The target is the CRISPR-associated endoribonuclease Cas2 from Vibrio.

Target sequence: MVSHSAEDPLMSREHYVICYDISERQTRYRVEKALLGYGERVQYSVFECRLTTGQFFALRHELRRWLEDGDRVNYFRLCLHCQRRRLTQGAMVAWQSQPFDYID

Starting minibinder sequence: GPEEILLGAADFHTPRGGLRVLFLRTRTEDRIIFRARIRNGDEPEPREEITYLYPISEYDLDDPEDRRELEEEDRRAREFFREFVDFFRRLDAQ

The predicted pose of the binder on its target:
Amino acid sequence: MVSHSAEDPLMSREHYVICYDISERQTRYRVEKALLGYGERVQYSVFECRLTTGQFFALRHELRRWLEDGDRVNYFRLCLHCQRRRLTQGAMVAWQSQPFDYID
Amino acid sequence: GPEEILLGAADFHTPRGGLRVLFLRTRTEDRIIFRARIRNGDEPEPREEITYLYPISEYDLDDPEDRRELEEEDRRAREFFREFVDFFRRLDAQ
Repeated sequence: MVSHSAEDPLMSREHYVICYDISERQTRYRVEKALLGYGERVQYSVFECRLTTGQFFALRHELRRWLEDGDRVNYFRLCLHCQRRRLTQGAMVAWQSQPFDYID
Repeated sequence: GPEEILLGAADFHTPRGGLRVLFLRTRTEDRIIFRARIRNGDEPEPREEITYLYPISEYDLDDPEDRRELEEEDRRAREFFREFVDFFRRLDAQ
């Protein structure tokens, strides 16, 4: 079953914020389409994704195929403290204004 | 004073040329920052950066529980970047 690894309950998912600076429209479209498979856009050129470590490495490997000179991608893995802090500090309000699948 | 520390460097083979990754740890006044700066071998600037950071200013270093949590964050960061190296060794170097 192709979907078993994506549904593996033994692999924890972490929160990532992925920011990119890509000027070529076709490259940007492909990157955004790939990111939509794992999360939601939260700002222009910023996505929040929930990924296991293996999924993150595979995603990065895929995006690398399309990046050209001058393109930038910054991947931020949220720490446990940062995730807890977001839940405590008005998580319900931020949750309504942010992609679902995590609590802010 | 706090300094940027080079934890390591790795070069990987890829079909599209070499890939150079620098692993860095920086301590500022209020946070610890682990970074992997990823550059295609002949490019002047890093194309990608992977960051794991956690605050330290929000912890009471006199509290044993807070110290334990900081140690856990540091261990998680180091493990994450070790897994990153292992991933590349299995896919790009072989």

Every structure and binding outcome described here is a computed prediction, not a measurement.

Step 1 makes the binder mutation Glu83Asp, which appears to boost predicted binding. This helix position rests against target Phe57 with either side chain, so the mutation shortens the residue while keeping its charge and its partner. Elsewhere, binder Arg16 stops leaning on target Arg65. Neither observation explains the gain, but Asp83 is carried forward.

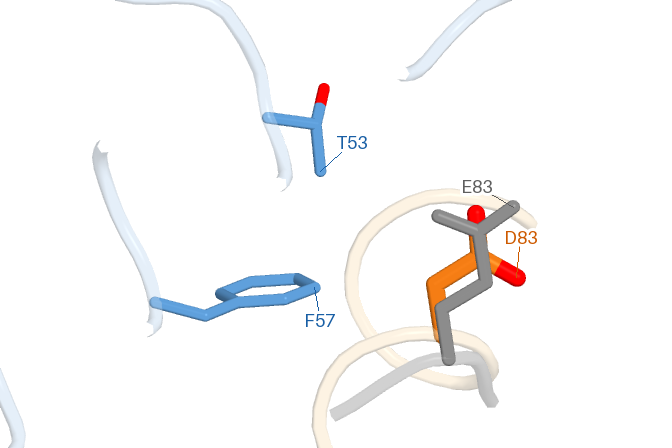
Glu83Asp beside target Thr53 and Phe57, with the old side chain in gray, the new one in orange and target residues in blue. Dashes in these pictures mark polar contacts in a single prediction; the text counts only contacts that most of the models share.

Step 2 tries Asn40Glu/Leu53Ser, and this variant is predicted to bind better than the best design so far. On the binder's third strand, Asn40 only grazes target Arg64, whereas the longer, negatively charged Glu40 forms a salt bridge with it. Position 53, on the fourth strand, has marginal contact with target Cys79 before and after. The new charge pair is a plausible reason, although neither mutation is tested alone. Both are kept.

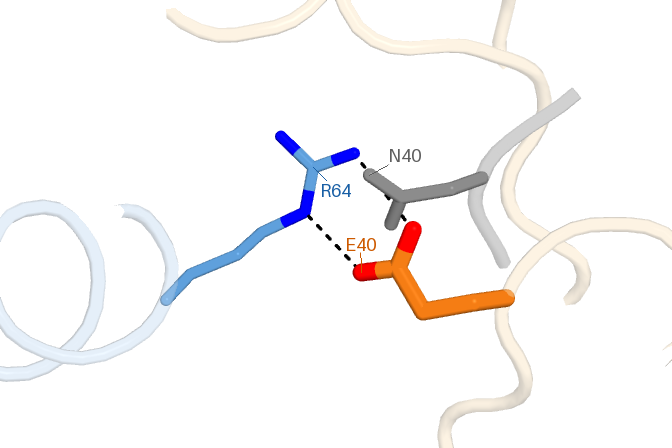
Asn40Glu with target Arg64.

Step 3 introduces Arg47Pro/Asp92Pro, and computed affinity falls sharply. Binder Arg47 lies against target Leu67 and Glu68, hydrogen bonds to the Leu67 backbone, and pairs its own backbone with that of target Val73. Binder Asp92, near the end of the helix, hardly reaches target His61 and Arg64. The variant cannot be placed reliably on the target. Proline lacks a backbone amide hydrogen and distorts both strands and helices, so either mutation could be responsible. Both are dropped.

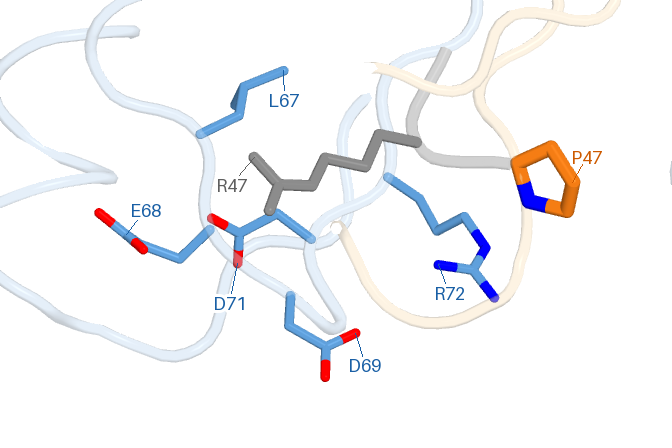
Arg47Pro, overlaid on the earlier design's pose, near target Leu67, Glu68 and Arg72.

Step 4 checks Phe84Tyr in silico, and it looks like a major downgrade. From the binder's helix, Phe84 nestles against target Phe57 and Arg60, but with tyrosine no dependable complex emerges. The only difference is a hydroxyl group, which suggests that this spot lacks either the room or a hydrogen bonding partner for it. Phe84 stays.

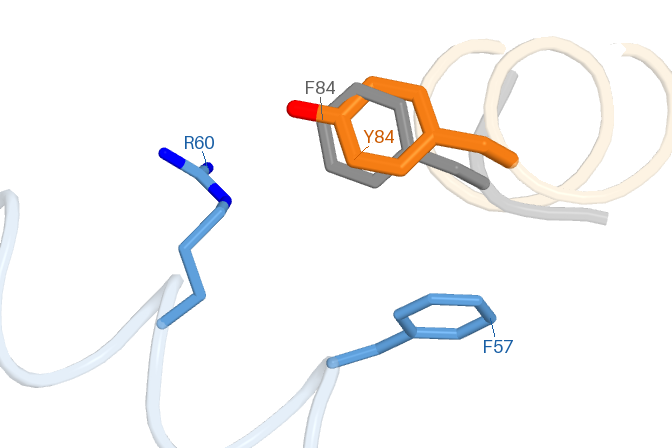
Phe84Tyr, superimposed on the earlier design's pose, with target Phe57 and Arg60.

Step 5 brings in Arg35Lys/Phe87Gln, which likely ties with the best design so far on predicted binding. On the third strand, Lys35 touches target Phe100, where Arg35 has no consistent partner. On the helix, Gln87 meets target Phe57 as Phe87 does, and binder Asp92 gains contact with target Arg64. An aromatic ring may therefore be dispensable at position 87, unless the two mutations offset each other. Neither is adopted.

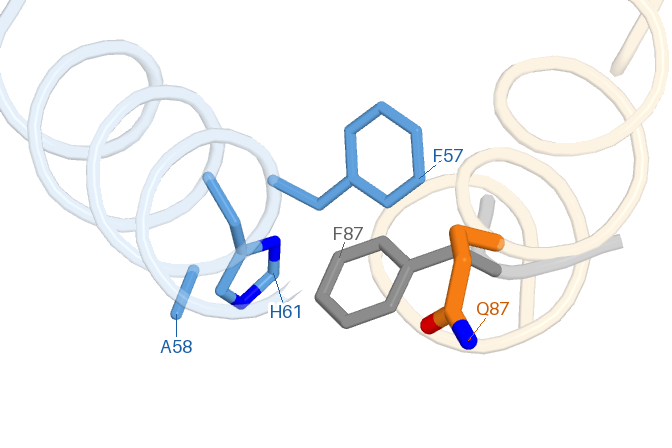
Phe87Gln alongside target Phe57, Ala58 and His61.

Step 6 is Arg16Met/Glu73Gln: a much worse binder in the prediction. In a binder loop, Met16 lies against target Arg64 and Arg65 but lacks the arginine's hydrogen bond to the Arg64 backbone. On the helix, Glu73 hydrogen bonds to the backbone of target Leu80 and His81, whereas Gln73 merely brushes Cys79 and His81. The binder shifts, losing the hydrogen bond from its Tyr59 to target His81 and the salt bridges from its Glu69 and Arg76 to target Arg84 and Glu14, respectively. A charged carboxylate may hold that backbone better than a neutral amide does, though the two mutations cannot be separated here. The pair is discarded.

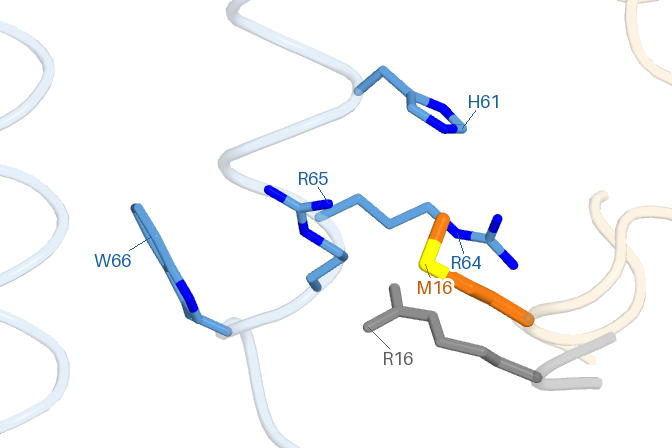
Arg16Met near target His61, Arg64, Arg65 and Trp66.

Step 7 tests Tyr52Arg/Glu73Arg, which appears to compromise modelled binding severely. Binder Tyr52, on the fourth strand, normally covers target Arg77 and Cys79, while Glu73 holds the nearby target backbone. No trustworthy arrangement is found for the variant. One reading is that Arg52 brings positive charge too near target Arg77, while Arg73 offers hydrogen bond donors where an acceptor is needed. Neither is kept.

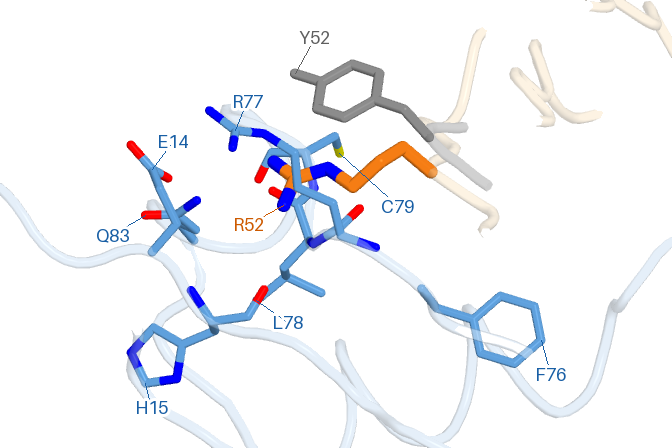
Tyr52Arg, placed on the earlier design's pose, among target Glu14, Phe76, Arg77 and Cys79.

Step 8 makes Glu58Gln, and the variant is expected to bind far worse than the best design so far. This binder loop residue hydrogen bonds to target His81 in both forms, so the contacts do not account for the drop. Its negative charge may matter, given that Glu58 pairs with target Arg85 in the starting design. Glu58 is retained.

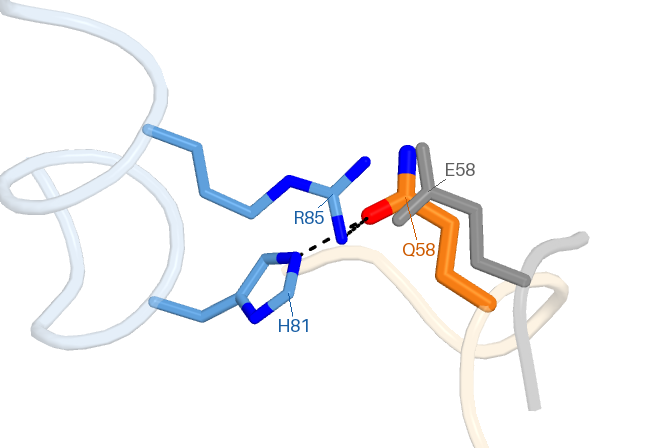
Glu58Gln with target His81 and Arg85.

Step 9 introduces Asp92Leu, and predicted affinity falls steeply. Asp92 sits at the fringe of the interface near target His61 and Arg64, and Leu92 finds no lasting contact. Even so, the binder moves on the target, and its Tyr59 loses the hydrogen bond to target His81. The local contacts leave so large an effect unexplained. Asp92 stays.

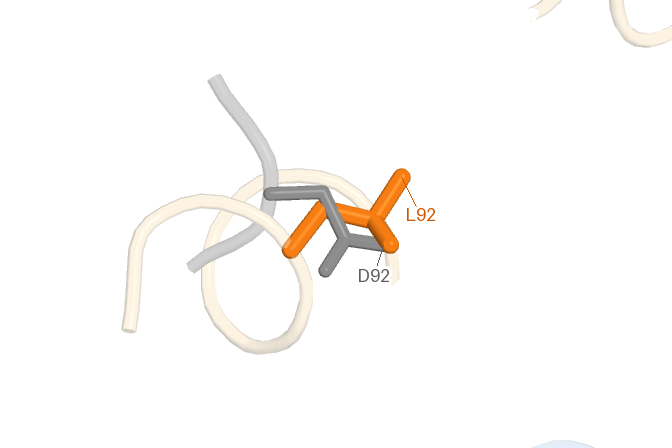
Asp92Leu, with the old binder laid onto the new pose and no target residue near enough to draw.

Step 10 examines Glu43Tyr/Ile50Tyr, which in silico looks like a large downgrade. Binder Glu43 sits in a loop close to the similarly charged target Asp69, while Ile50, on the fourth strand, fits against target Phe56 and Tyr75. The variant has no convincing bound position. Removing a charge repulsion ought to help, so a bulky tyrosine crowding the space at position 50 is the likelier cause, though this is not tested separately. Both mutations are dropped.

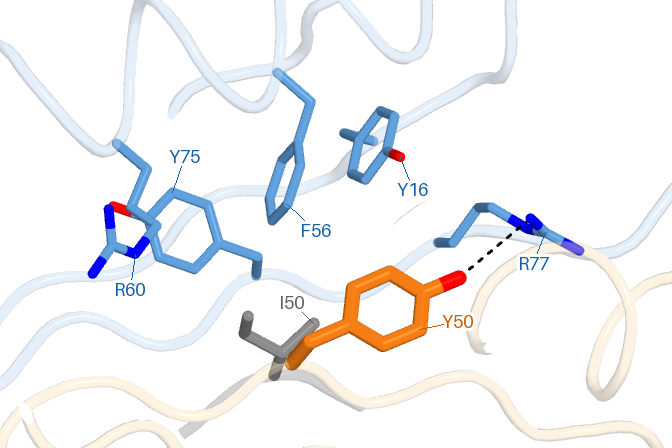
Ile50Tyr among target Tyr16, Phe56, Arg60, Tyr75 and Arg77.

Step 11 tries Thr14Asn/Pro46Ser, which likely loses to the best design so far on computed binding. Both positions lie in binder loops. Asn14 keeps the threonine's hydrogen bond to target Arg64 and adds some packing, while position 46 keeps its backbone hydrogen bond to target Arg72. These contacts offer no clear explanation, although replacing a rigid proline could loosen the loop leading into the fourth strand. The pair is set aside.

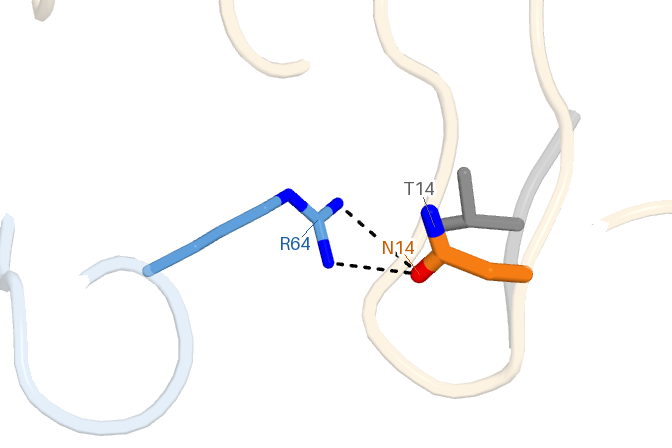
Thr14Asn next to target Arg64.

Step 12 is Arg76Leu/Leu91Asn: a far worse binder by prediction. On the helix, Arg76 forms a salt bridge with target Glu14 and leans on Leu80, despite sitting near the positive target Arg77. Binder Leu91 only skims target His61. The variant's placement is too uncertain to read contacts from, but leucine cannot form the salt bridge, and asparagine is a poorer helix former than leucine. Either could contribute, and neither is carried forward.

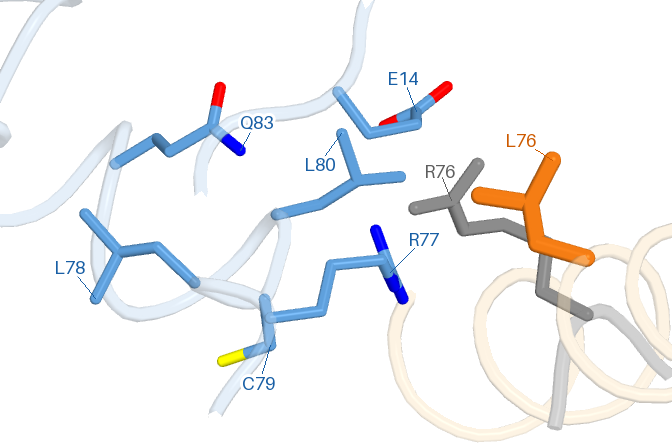
Arg76Leu near target Glu14, Arg77 and Leu80.

Step 13 applies Arg16Asp/Ile50Glu, which appears to weaken predicted binding greatly. Binder Arg16 ordinarily hydrogen bonds to the backbone of target Arg64 and rests on Arg65, while Ile50 meets the rings of target Phe56 and Tyr75. The variant yields no reliable complex. Burying a charge against those rings would be costly, and together with step 10 this suggests that position 50 suits a compact hydrophobic residue, though both tests include a second mutation. The best design so far is unchanged.

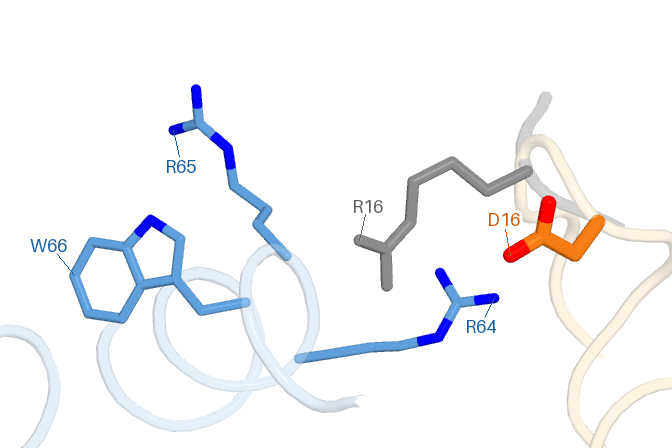
Arg16Asp, overlaid on the earlier design's pose, with target Arg64, Arg65 and Trp66.

Step 14 makes Glu69Ile/Phe88Glu, and this variant is modelled as binding better than the best design so far. The two helix positions make opposite trades. Position 69 gives up a salt bridge with target Arg84 to pack against His81, while position 88 goes from resting on target Arg60 to forming a salt bridge with it. Target His81 also gains a hydrogen bond with binder Glu72 and packing with Glu73, while losing its contacts with binder Pro55 and Glu58. The gain could come from the new charge pair, this rearrangement, or both. Both mutations are carried forward.

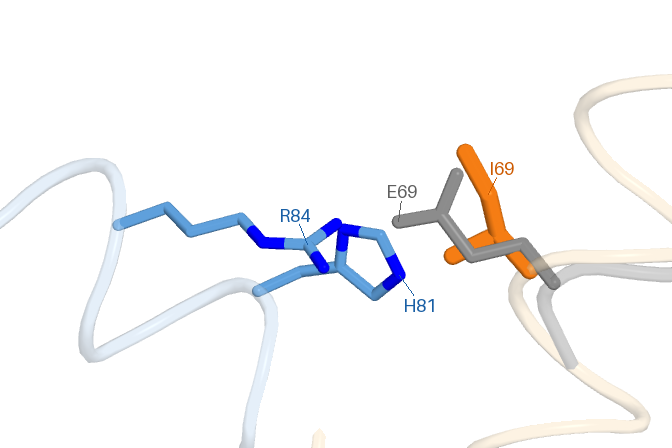
Glu69Ile beside target His81 and Arg84.

Step 15 introduces Phe12Leu, and expected affinity stays about level. Neither side chain at this position on the binder's first strand has a persistent contact with the target, which probably explains the tolerance. Elsewhere, binder Phe87 picks up contact with target Ala58, and binder Thr14 loses its hydrogen bond to target Arg64. Phe12 remains.

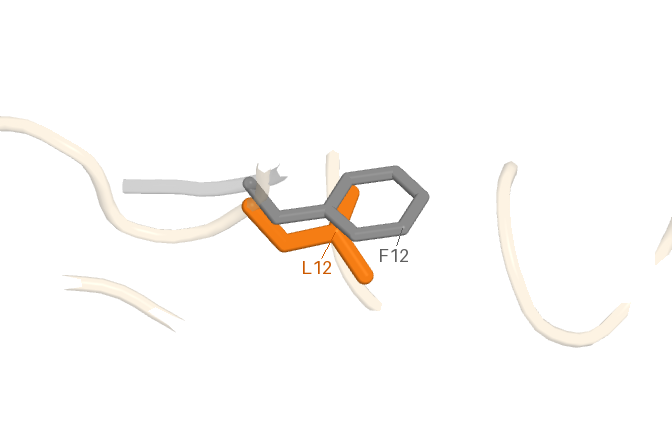
Phe12Leu, with no target residue close enough to be shown.

Step 16 checks Arg16Glu/Ile69Asp in silico, and it looks like a wash. Binder Glu16 forms a salt bridge with target Arg64 in place of hydrogen bonds to the Arg64 and Arg65 backbone. Binder Asp69 restores the salt bridge to target Arg84, and target His81 regains binder Pro55 and Glu58 while losing the Glu72 hydrogen bond and Glu73 packing. Each position seems to have alternative ways of engaging the target, although opposing effects could be cancelling. Arg16 and Ile69 stay.

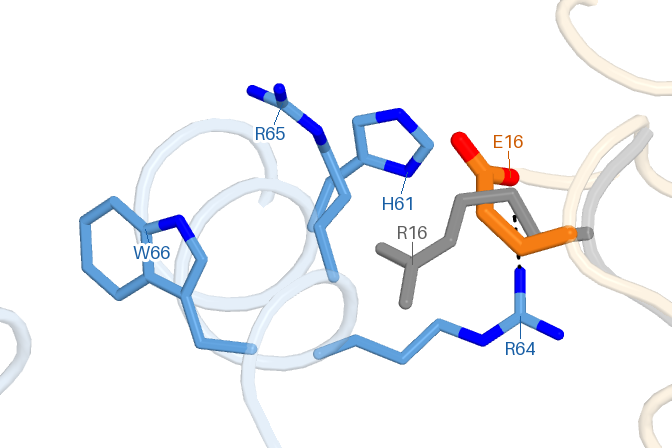
Arg16Glu near target His61, Arg64, Arg65 and Trp66.

Step 17 tests Glu73Asp/Phe87Asn, which likely loses heavily on predicted binding. Binder Glu73 lies along target Cys79, Leu80 and His81 and hydrogen bonds to the backbone of the latter two, while Phe87 meets target Phe57. The variant settles into no credible position. Since glutamine at position 87 is tolerated in step 5, suspicion falls on Asp73, which keeps the charge but may be too short to reach. Asn87 could also unsettle the helix. Both are rejected.

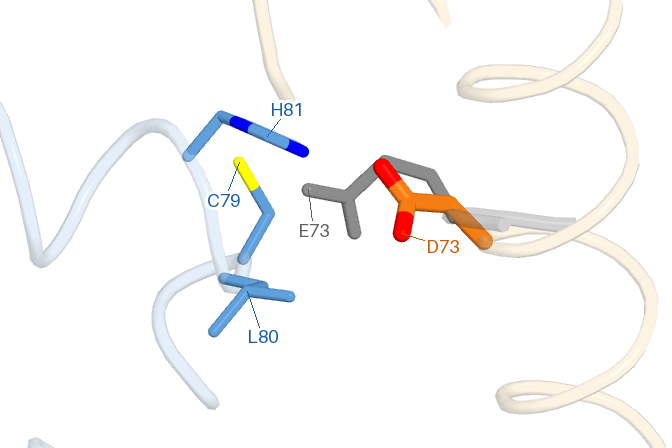
Glu73Asp, superimposed on the earlier design's pose, with target Cys79, Leu80 and His81.

The best design overall comes from step 14. It carries Asn40Glu/Leu53Ser/Glu69Ile/Glu83Asp/Phe88Glu and is predicted to bind far better than the starting design.

Final sequence: GPEEILLGAADFHTPRGGLRVLFLRTRTEDRIIFRARIREGDEPEPREEITYSYPISEYDLDDPEDRRILEEEDRRAREFFRDFVDFERRLDAQ

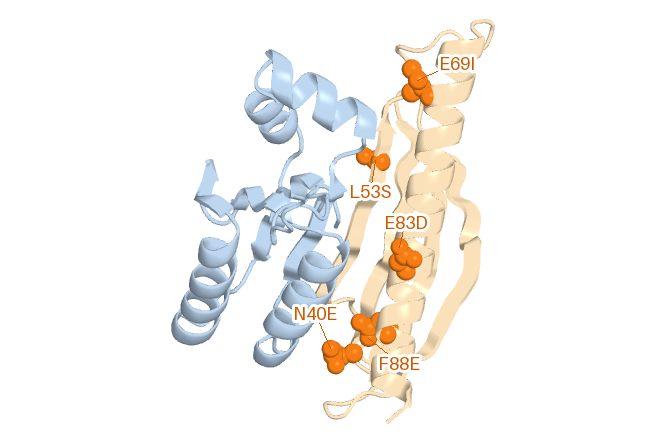
The whole final complex, with the target in pale blue, the binder in pale orange and the side chains that differ from the start as orange spheres.

Against this target, the predictions favor a binder whose fourth strand pairs, through the backbone of residues 47, 49 and 51, with target Val73, Tyr75 and Arg77. Around that pairing they favor hydrophobic side chains of fitting size: binder Ile50 against target Phe56 and Tyr75, Tyr52 against target Arg77 and Cys79, and Phe80 and Phe84 against target Phe57.

They also favor acidic residues facing the target's arginines, with binder Glu40 at Arg64, Glu48 and Glu88 at Arg60, and Glu58 at Arg85, while binder Arg76 answers target Glu14. Position 73 seems to need both the length and the charge of glutamate to hold the backbone of target Leu80 and His81, although it is only ever changed alongside another residue. Binder positions 12, 16, 35, 69 and 87 each accept some variation.

The predictions most directly disfavor adding a hydroxyl at position 84, neutralizing Glu58 and putting leucine at 92. Paired mutations also argue against proline in the pairing strand or helix, bulk or charge at position 50, positive charge at 52 or 73, and giving up the salt bridge from Arg76.